Biochemist: How can a helical minibinder grip a surface of beta strands where aromatic and aliphatic side chains lie among polar and charged ones? That is the problem posed by this DUF1842 domain-containing protein from Tenacibaculum.

The target sequence is: MTTSTNTAVETIYYKGTMGFVPNLLATIVNFSLLVHPDDHTVSGTVRISDGTDKKTYVGKVSGTVYAAGVGEIVRVLHITGNIPADIKDAPLQLSFEANMALKADWNGEGGFSFLGKHEEGVPVKADVFKL

The starting binder is: NDDVLTDLEKVEFLDKLIDAFYERFKDNFGGRDEENQEEAVIEVVEQIAKKLGLSPRKKELLRKLGRKIYEIAKERGLTFSEFVEFLARQ

Backbone model:
């Protein structure tokens, strides 16, 4: 009988940016995610820098990751969350959604929706740390 | 559960550790060497654990995460200050 130690559970700390860095006018999403490819779950935080209003928004996200087989894309990742904010002294929860199409090295392209802004085809550049 | 970190707690701890390491080492980004980077990592971990009032079990989990960050820097051939700057960069 084989033991469960021969089937390692992989946990990845996936930290990077989505957006056109270093464009000061661009909205940039800095993400810090724990990714579990074996059970297809993703959770973590995002920090969103809105270059037009010089504000930073921080919140929790969760989502999924799945294998894909389209050209160089081997992985698709989707996250959503409600990001707390104080706008004109009113506390709000702002909807955030993002998708990433990732190559084997976890870099690629993505898109996101936040504060009525919709970005598509933006670079995803990140690093991966196996925990 | 004090004995187990959730994924969000792990991310939050890692992000807090990276920020604290950045503040601790930011004056070293000009290539100044620190004689014992591992001791400095432990000091930062202890300071965060004390500030957050962590249980002994969560404190040890935070130590493991801090040591993991240190080990990754070594695996990549970076000084710890270089690695922390890379991780903290926007």
């Amino acid at each position: 009988m084989t033991t469960s130690t021969n089937t390692a559970v992989e946990t990845i700390y996936y930290k990077g940016t989505m957006g056109f860095v270093p464009n000061l006018l661009a909205t940039i999403v800095n993400f810090s995610l724990l990714v579990h490819p074996d059970d297809h779950t993703v959770s973590g935080t995002v920090r969103i820098s809105d270059g037009t209003d010089k504000k930073t928004y921080v919140g929790k996200v969760s989502g999924t990751v799945y294998a894909a087989g389209v050209g160089e894309i081997v992985r698709v990742l989707h996250i959503t969350g409600n990001i707390p904010a104080d706008i004109k002294d009113a506390p709000l929860q702002l909807s955030f959604e993002a998708n990433m199409a990732l190559k084997a090295d976890w870099n690629g392209e993505g898109g996101f929706s936040f504060l009525g802004k919709h970005e598509e085809g933006v670079p995803v550049k990140a690093d991966v740390f196996k925990l | 559960n004090d004995d187990v970190l959730t994924d969000l707690e792990k991310v939050e701890f890692l992000d807090k550790l990276i920020d604290a390491f950045y503040e601790r080492f930011k004056d070293n980004f000009g290539g100044r060497d620190e004689e014992n980077q591992e001791e400095a990592v432990i000091e930062v971990v202890e300071q965060i654990a004390k500030k957050l009032g962590l249980s002994p079990r969560k404190k040890e989990l935070l130590r493991k995460l801090g040591r993991k960050i240190y080990e990754i820097a070594k695996e990549r051939g970076l000084t710890f200050s270089e690695f922390v700057e890379f991780l903290a960069r926007q």

Structural biologist: It has to cover the greasy patches while finding partners for the polar groups it buries. All the structures and binding effects here are computed, and only experiments could confirm them.

Biochemist: The first trial makes the binder replacements L8->E and R76->K. What happens?

Structural biologist: Predicted binding is weaker. In helix 1, E8 forms a salt bridge with target K60 but gives up leucine's contact with target G44. In helix 3, K76 loses arginine's hold on target D127, V128 and F129. Either loss could matter, and the starting design stays.

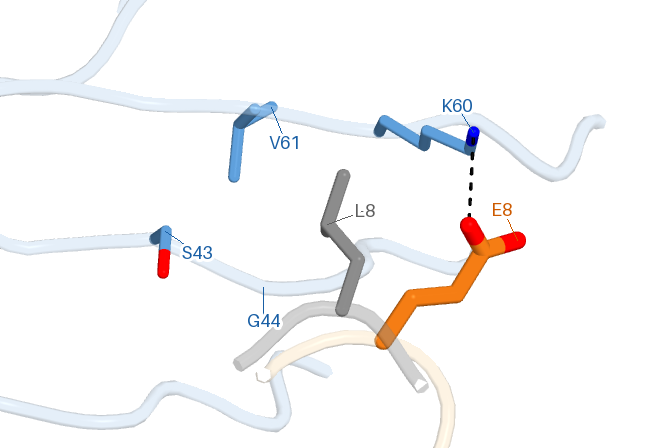
L8->E near target G44 and K60, with the old side chain gray, the new one orange and target residues blue. Each close-up shows one of several predicted models, with close polar atoms joined by dashes; the text goes by what most predictions agree on, which may be fewer bonds.

Biochemist: What about F21->L with Q90->H?

Structural biologist: Predicted affinity is essentially unchanged, so neither is kept. Position 21 has no lasting target contact either way. The terminal H90 rests against target K15 and G16, whereas glutamine only skims the surface.

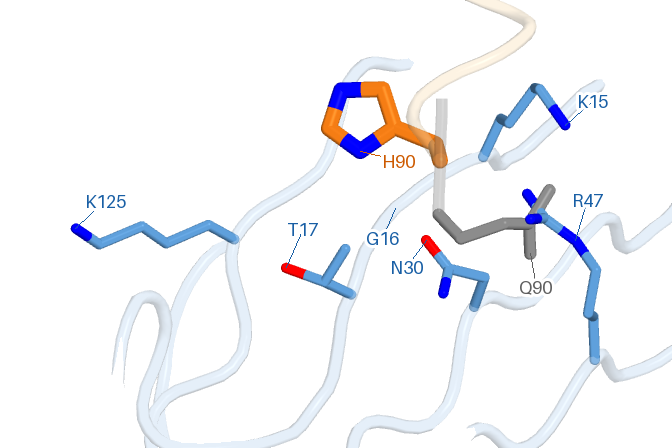
Q90->H near target K15, G16 and T17, with the old binder laid onto the new pose.

Biochemist: And D7->G with L8->Y?

Structural biologist: The pair is predicted to diminish binding. Y8 adds contacts with target S43 and V61, but glycine loses D7's packing against target L34 and H36 and its hydrogen bond to H36. Glycine may also loosen helix 1.

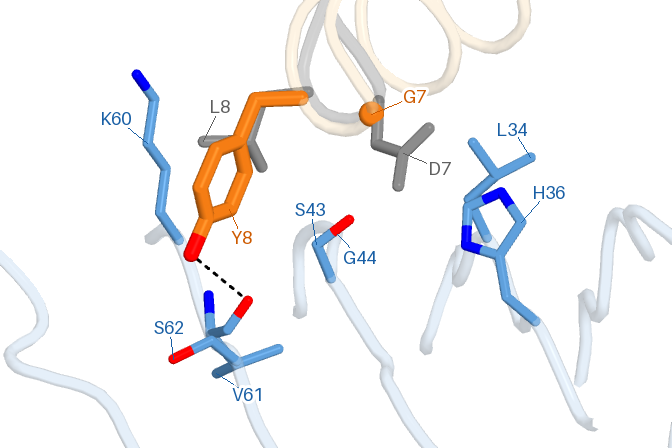
D7->G and L8->Y beside target L34, H36, K60 and V61.

Biochemist: How do D7->Y and E12->W fare?

Structural biologist: Predicted binding is much weaker, and the binder cannot be placed reliably. E12 only grazes target K60, so losing D7's bond to target H36 is a plausible cause, though tryptophan's bulk could contribute.

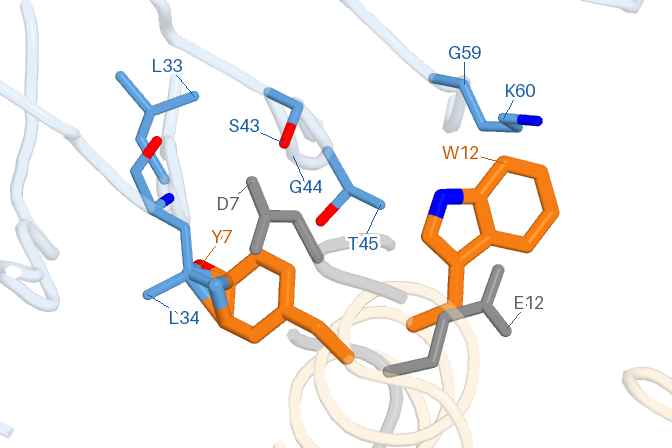
D7->Y and E12->W with target L34, S43 and K60.

Biochemist: Suppose L8->A accompanies R76->K?

Structural biologist: Predicted affinity is far lower, with no dependable geometry. Alanine probably covers less of target G44 and K60, and lysine may not reproduce arginine's contacts around target D127.

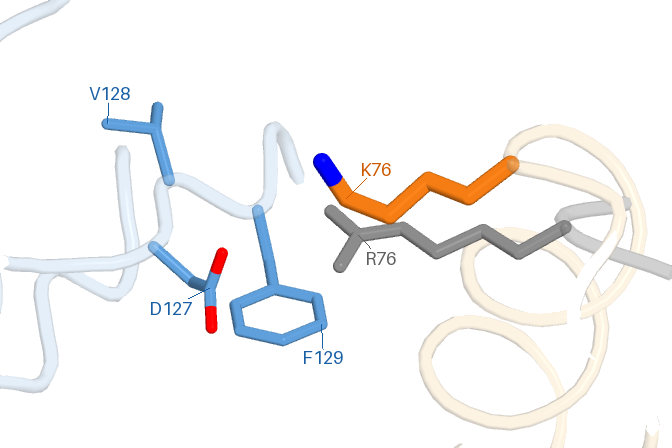
R76->K beside target D127, V128 and F129.

Biochemist: What comes of D7->Y with L8->Q?

Structural biologist: Much weaker predicted binding. The original pair covers target L34, H36, G44 and K60. The new contacts are uncertain, but this end of helix 1 may lose its footing.

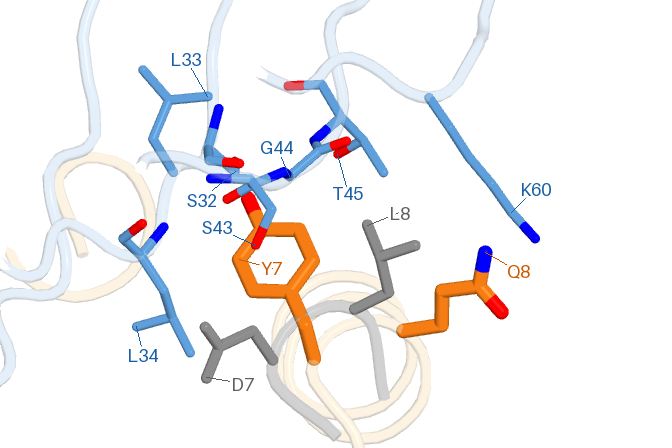
D7->Y and L8->Q laid onto the earlier pose, near target L34, G44 and K60.

Biochemist: And V11->L with F83->L?

Structural biologist: They are predicted to diminish binding sharply, leaving the pose unresolved. V11 nestles among target S32, L33, L34 and G44, where leucine may be too large. Helix 4 also loses an aromatic ring that meets target F129.

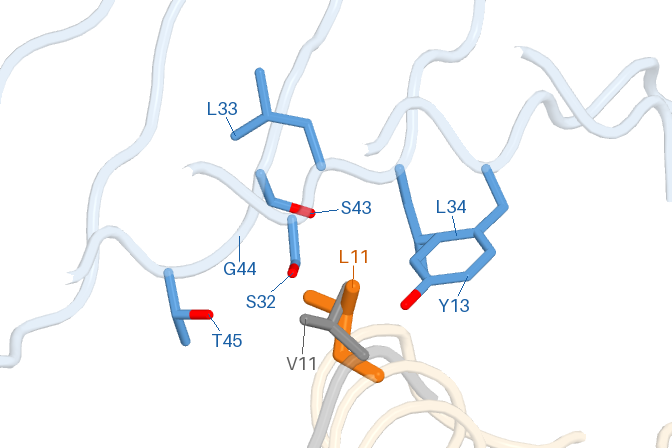
V11->L among target S32, L33, L34 and G44.

Biochemist: What does V11->F with Q90->H do?

Structural biologist: Predicted affinity is far lower, and no trustworthy arrangement emerges. Since H90 is tolerated in the second trial, I suspect phenylalanine overfills valine's niche.

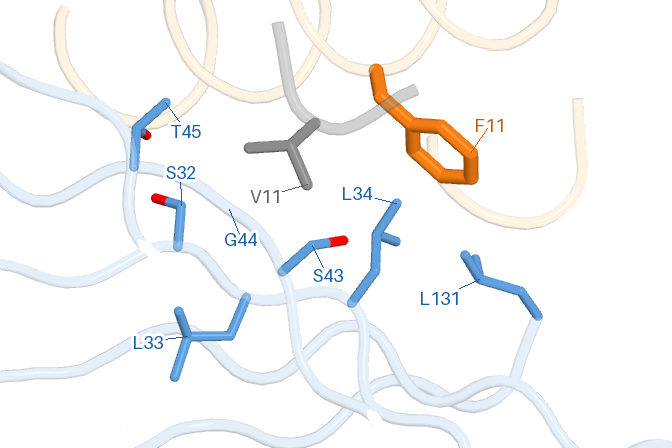
V11->F among target S32, L34 and G44.

Biochemist: How about R76->K with F83->Y?

Structural biologist: Predicted binding is much stronger, making this the best design so far. K76 retains only the salt bridge to target D127. Y83 leaves target F129 to hydrogen-bond with D127, which phenylalanine's ring cannot do. Binder L14 gains target L131, and Q90 gains target G16 and N30, although binder L87 loses F129. The new hydroxyl may help, but no variant isolates it. Both replacements carry forward.

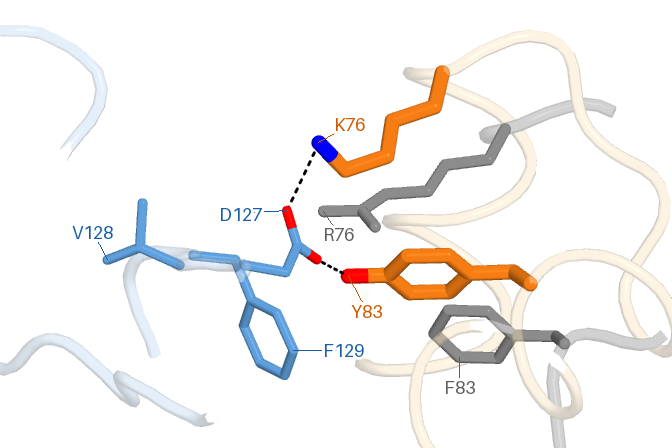
R76->K and F83->Y beside target D127, V128 and F129.

Biochemist: From that design, what follows L14->Y and I18->R?

Structural biologist: Predicted affinity is much lower, with the binder's placement in doubt. Both original helix 1 residues lie against target Y13, so added bulk and charge may spoil that packing. Arginine could also repel target K15.

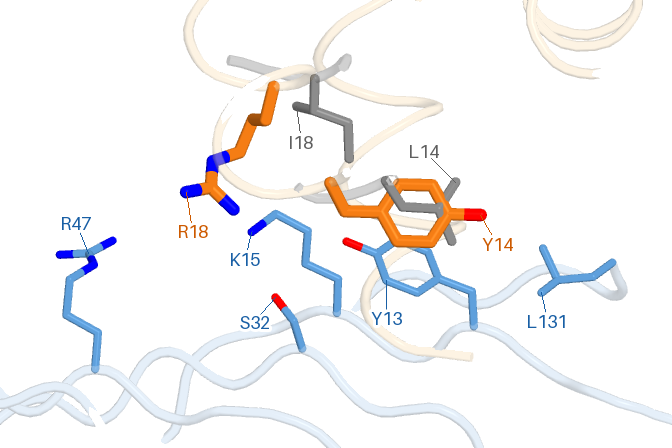
L14->Y and I18->R laid onto the earlier pose, near target Y13, K15 and L131.

Biochemist: And I18->W with K68->M?

Structural biologist: Predicted binding is far weaker. W18 hydrogen-bonds to target Y13, but binder D15 loses its own bond there. In helix 3, M68 trades target F129 for K130, while binder L14 loses target L131. New contacts elsewhere apparently do not compensate.

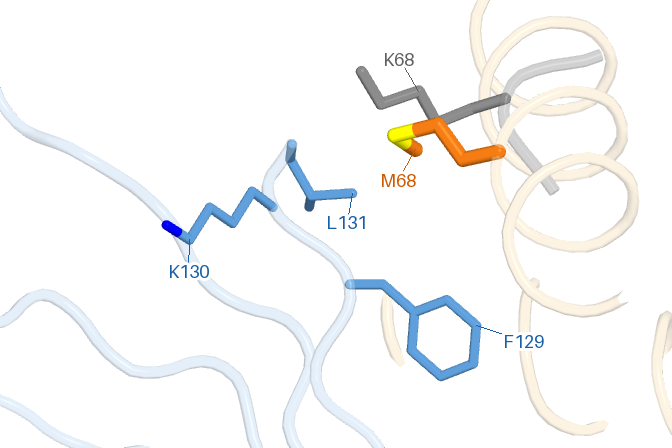
K68->M beside target F129, K130 and L131.

Biochemist: What of L8->E with I18->M?

Structural biologist: These are predicted to diminish binding greatly. E8 exchanges leucine's packing for a salt bridge to target K60, and M18 only brushes target Y13 and K15. Charge pairing seems a poor substitute for that packing.

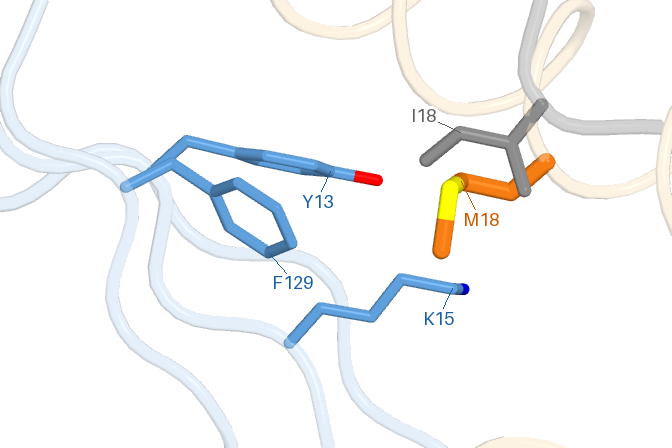
I18->M near target Y13, K15 and F129.

Biochemist: How does the trial with K10->I and G53->D turn out?

Structural biologist: Predicted affinity is about the same, and neither is retained. Isoleucine leans on target L34 as lysine does, suggesting that this contact needs no charge. Binder loop position 53 makes no persistent contact in either form.

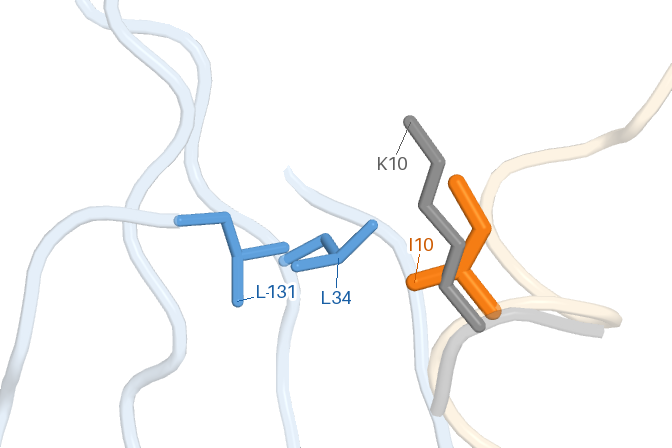
K10->I with target L34 and L131.

Biochemist: And D7->Y with K68->D?

Structural biologist: Predicted binding is much weaker, without a credible pose. In the best design so far, D7 hydrogen-bonds to target H36 and S43, and K68 lies along target F129 and L131. A bulky ring and a short acid probably fill those roles poorly.

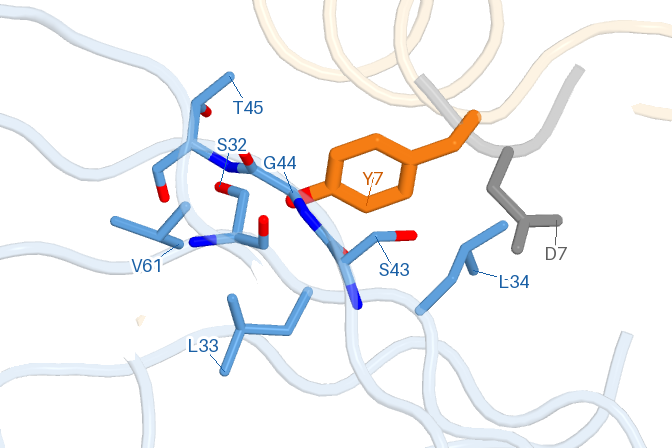
D7->Y laid onto the earlier pose, near target L34 and S43.

Biochemist: What if I18->W comes with I72->Y?

Structural biologist: Predicted affinity is lower. W18 hydrogen-bonds to target Y13, and Y72 in helix 3 keeps target F129 while bonding to D127 and the V128 backbone. Yet binder D15 and L14 again lose target Y13 and L131, respectively, hinting that tryptophan unsettles its neighbours.

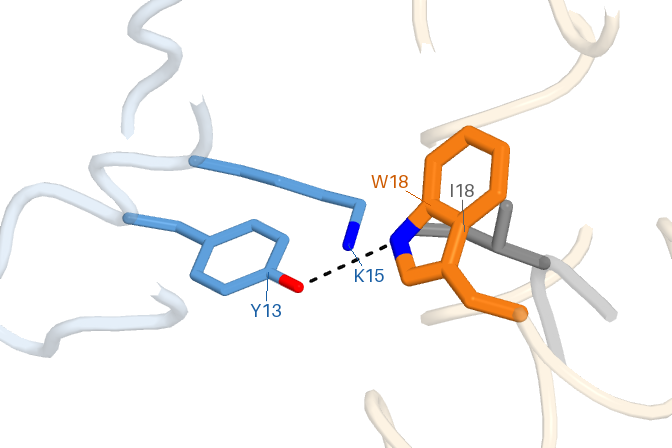
I18->W beside target Y13 and K15.

Biochemist: And I18->V with L65->I?

Structural biologist: Far weaker predicted binding. The shorter V18 scarcely reaches target Y13 and K15, and I65 in helix 3 loses a faint contact with target L131. Binder L14 and K68 also let go of L131, so thinner hydrophobic coverage may be responsible.

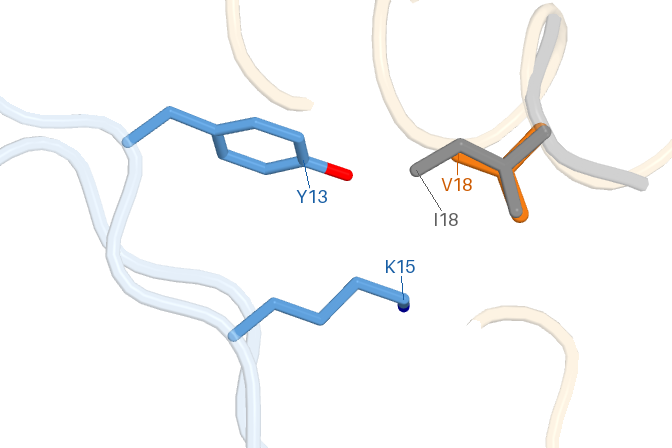
I18->V beside target Y13 and K15.

Biochemist: What about F86->I with Q90->H?

Structural biologist: The pair is predicted to boost binding, and both join the best design so far. I86 in helix 4 largely withdraws from target D127. H90 keeps glutamine's contacts with target K15 and G16, adds A126, and hydrogen-bonds to T17 and D127. Binder R89 now forms a salt bridge with D127, while K76 and Y83 release it. Perhaps the smaller I86 makes room, since the earlier pairing of H90 with F21->L brings no gain.

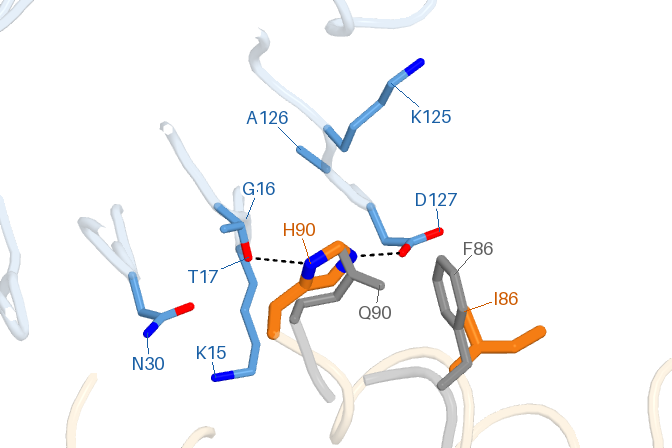
F86->I and Q90->H near target K15, T17, A126 and D127.

Biochemist: From there, how do D7->M and I72->Y fare?

Structural biologist: Predicted affinity is much lower. M7 still touches target L34 and H36 but lacks the hydrogen bond, and Y72 loses isoleucine's contact with target F129. The links from binder R89 to target D127 and from H90 to target T17 also disappear.

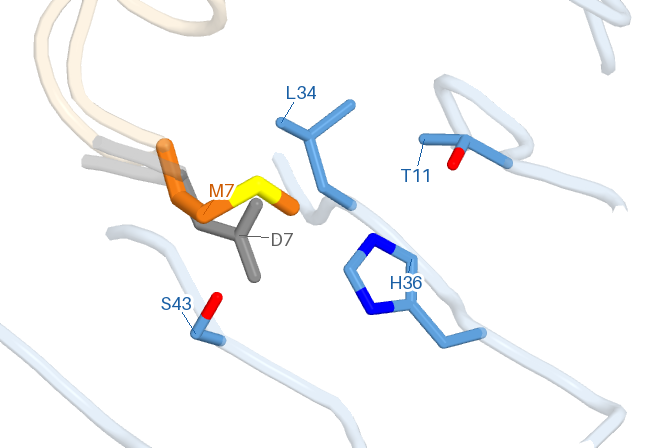
D7->M beside target L34, H36 and S43.

Biochemist: And K68->Y with H90->Q?

Structural biologist: Predicted binding is weaker. Y68 shifts from target L131 to F129 and K130. Q90 contacts target G16, T17 and R47, but neither it nor binder R89 holds target D127, which may explain the decline.

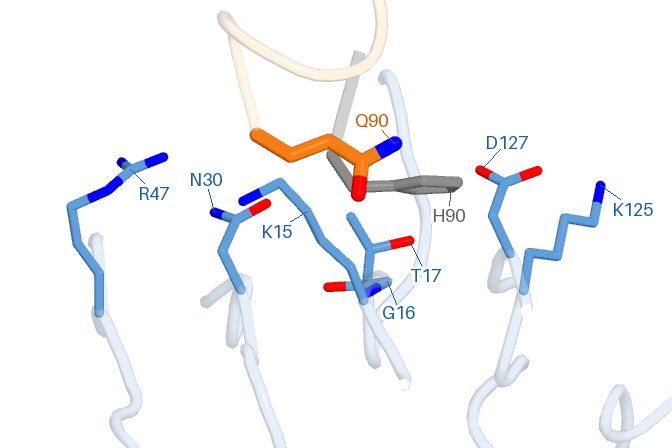
H90->Q near target G16, T17, R47 and D127.

Biochemist: Which design is best overall?

Structural biologist: The one carrying R76->K, F83->Y, F86->I and Q90->H. Its predicted binding is much stronger than the starting design's, and its interface is modelled with confidence.

Its sequence is: NDDVLTDLEKVEFLDKLIDAFYERFKDNFGGRDEENQEEAVIEVVEQIAKKLGLSPRKKELLRKLGRKIYEIAKEKGLTFSEYVEILARH

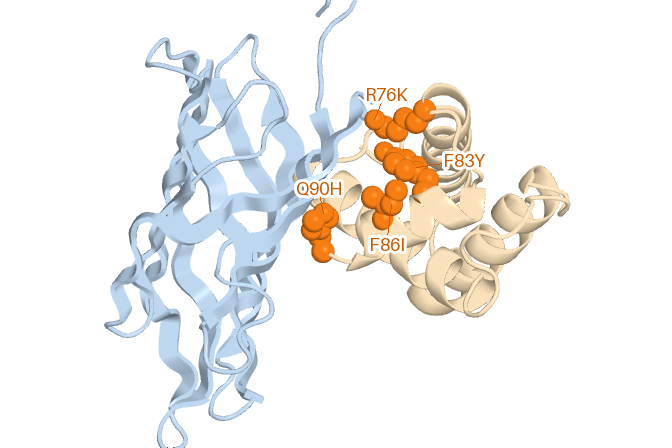
The final complex, with the target pale blue, the binder pale orange and side chains that differ from the start as orange spheres.

Biochemist: So what does this target want from a binder?

Structural biologist: Paired replacements leave individual roles tentative, but the predictions favor closely fitted aliphatic side chains on helix 1: L8 against target G44 and K60, a compact V11 beside target S32 to L34, and L14 and I18 on target Y13. Aspartates supply polar partners, D7 for target H36 and D15 for target Y13, S32 and K15.

Across the site, they favor nonpolar surface from binder I72, Y83 and L87 around target F129, and K68's long chain against target L131. Target D127 suits hydrogen-bond donors and positive charge, here binder H90 and R89. The predictions argue against replacing binder D7, enlarging V11, reshaping I18, or giving up existing packing just to add a polar contact.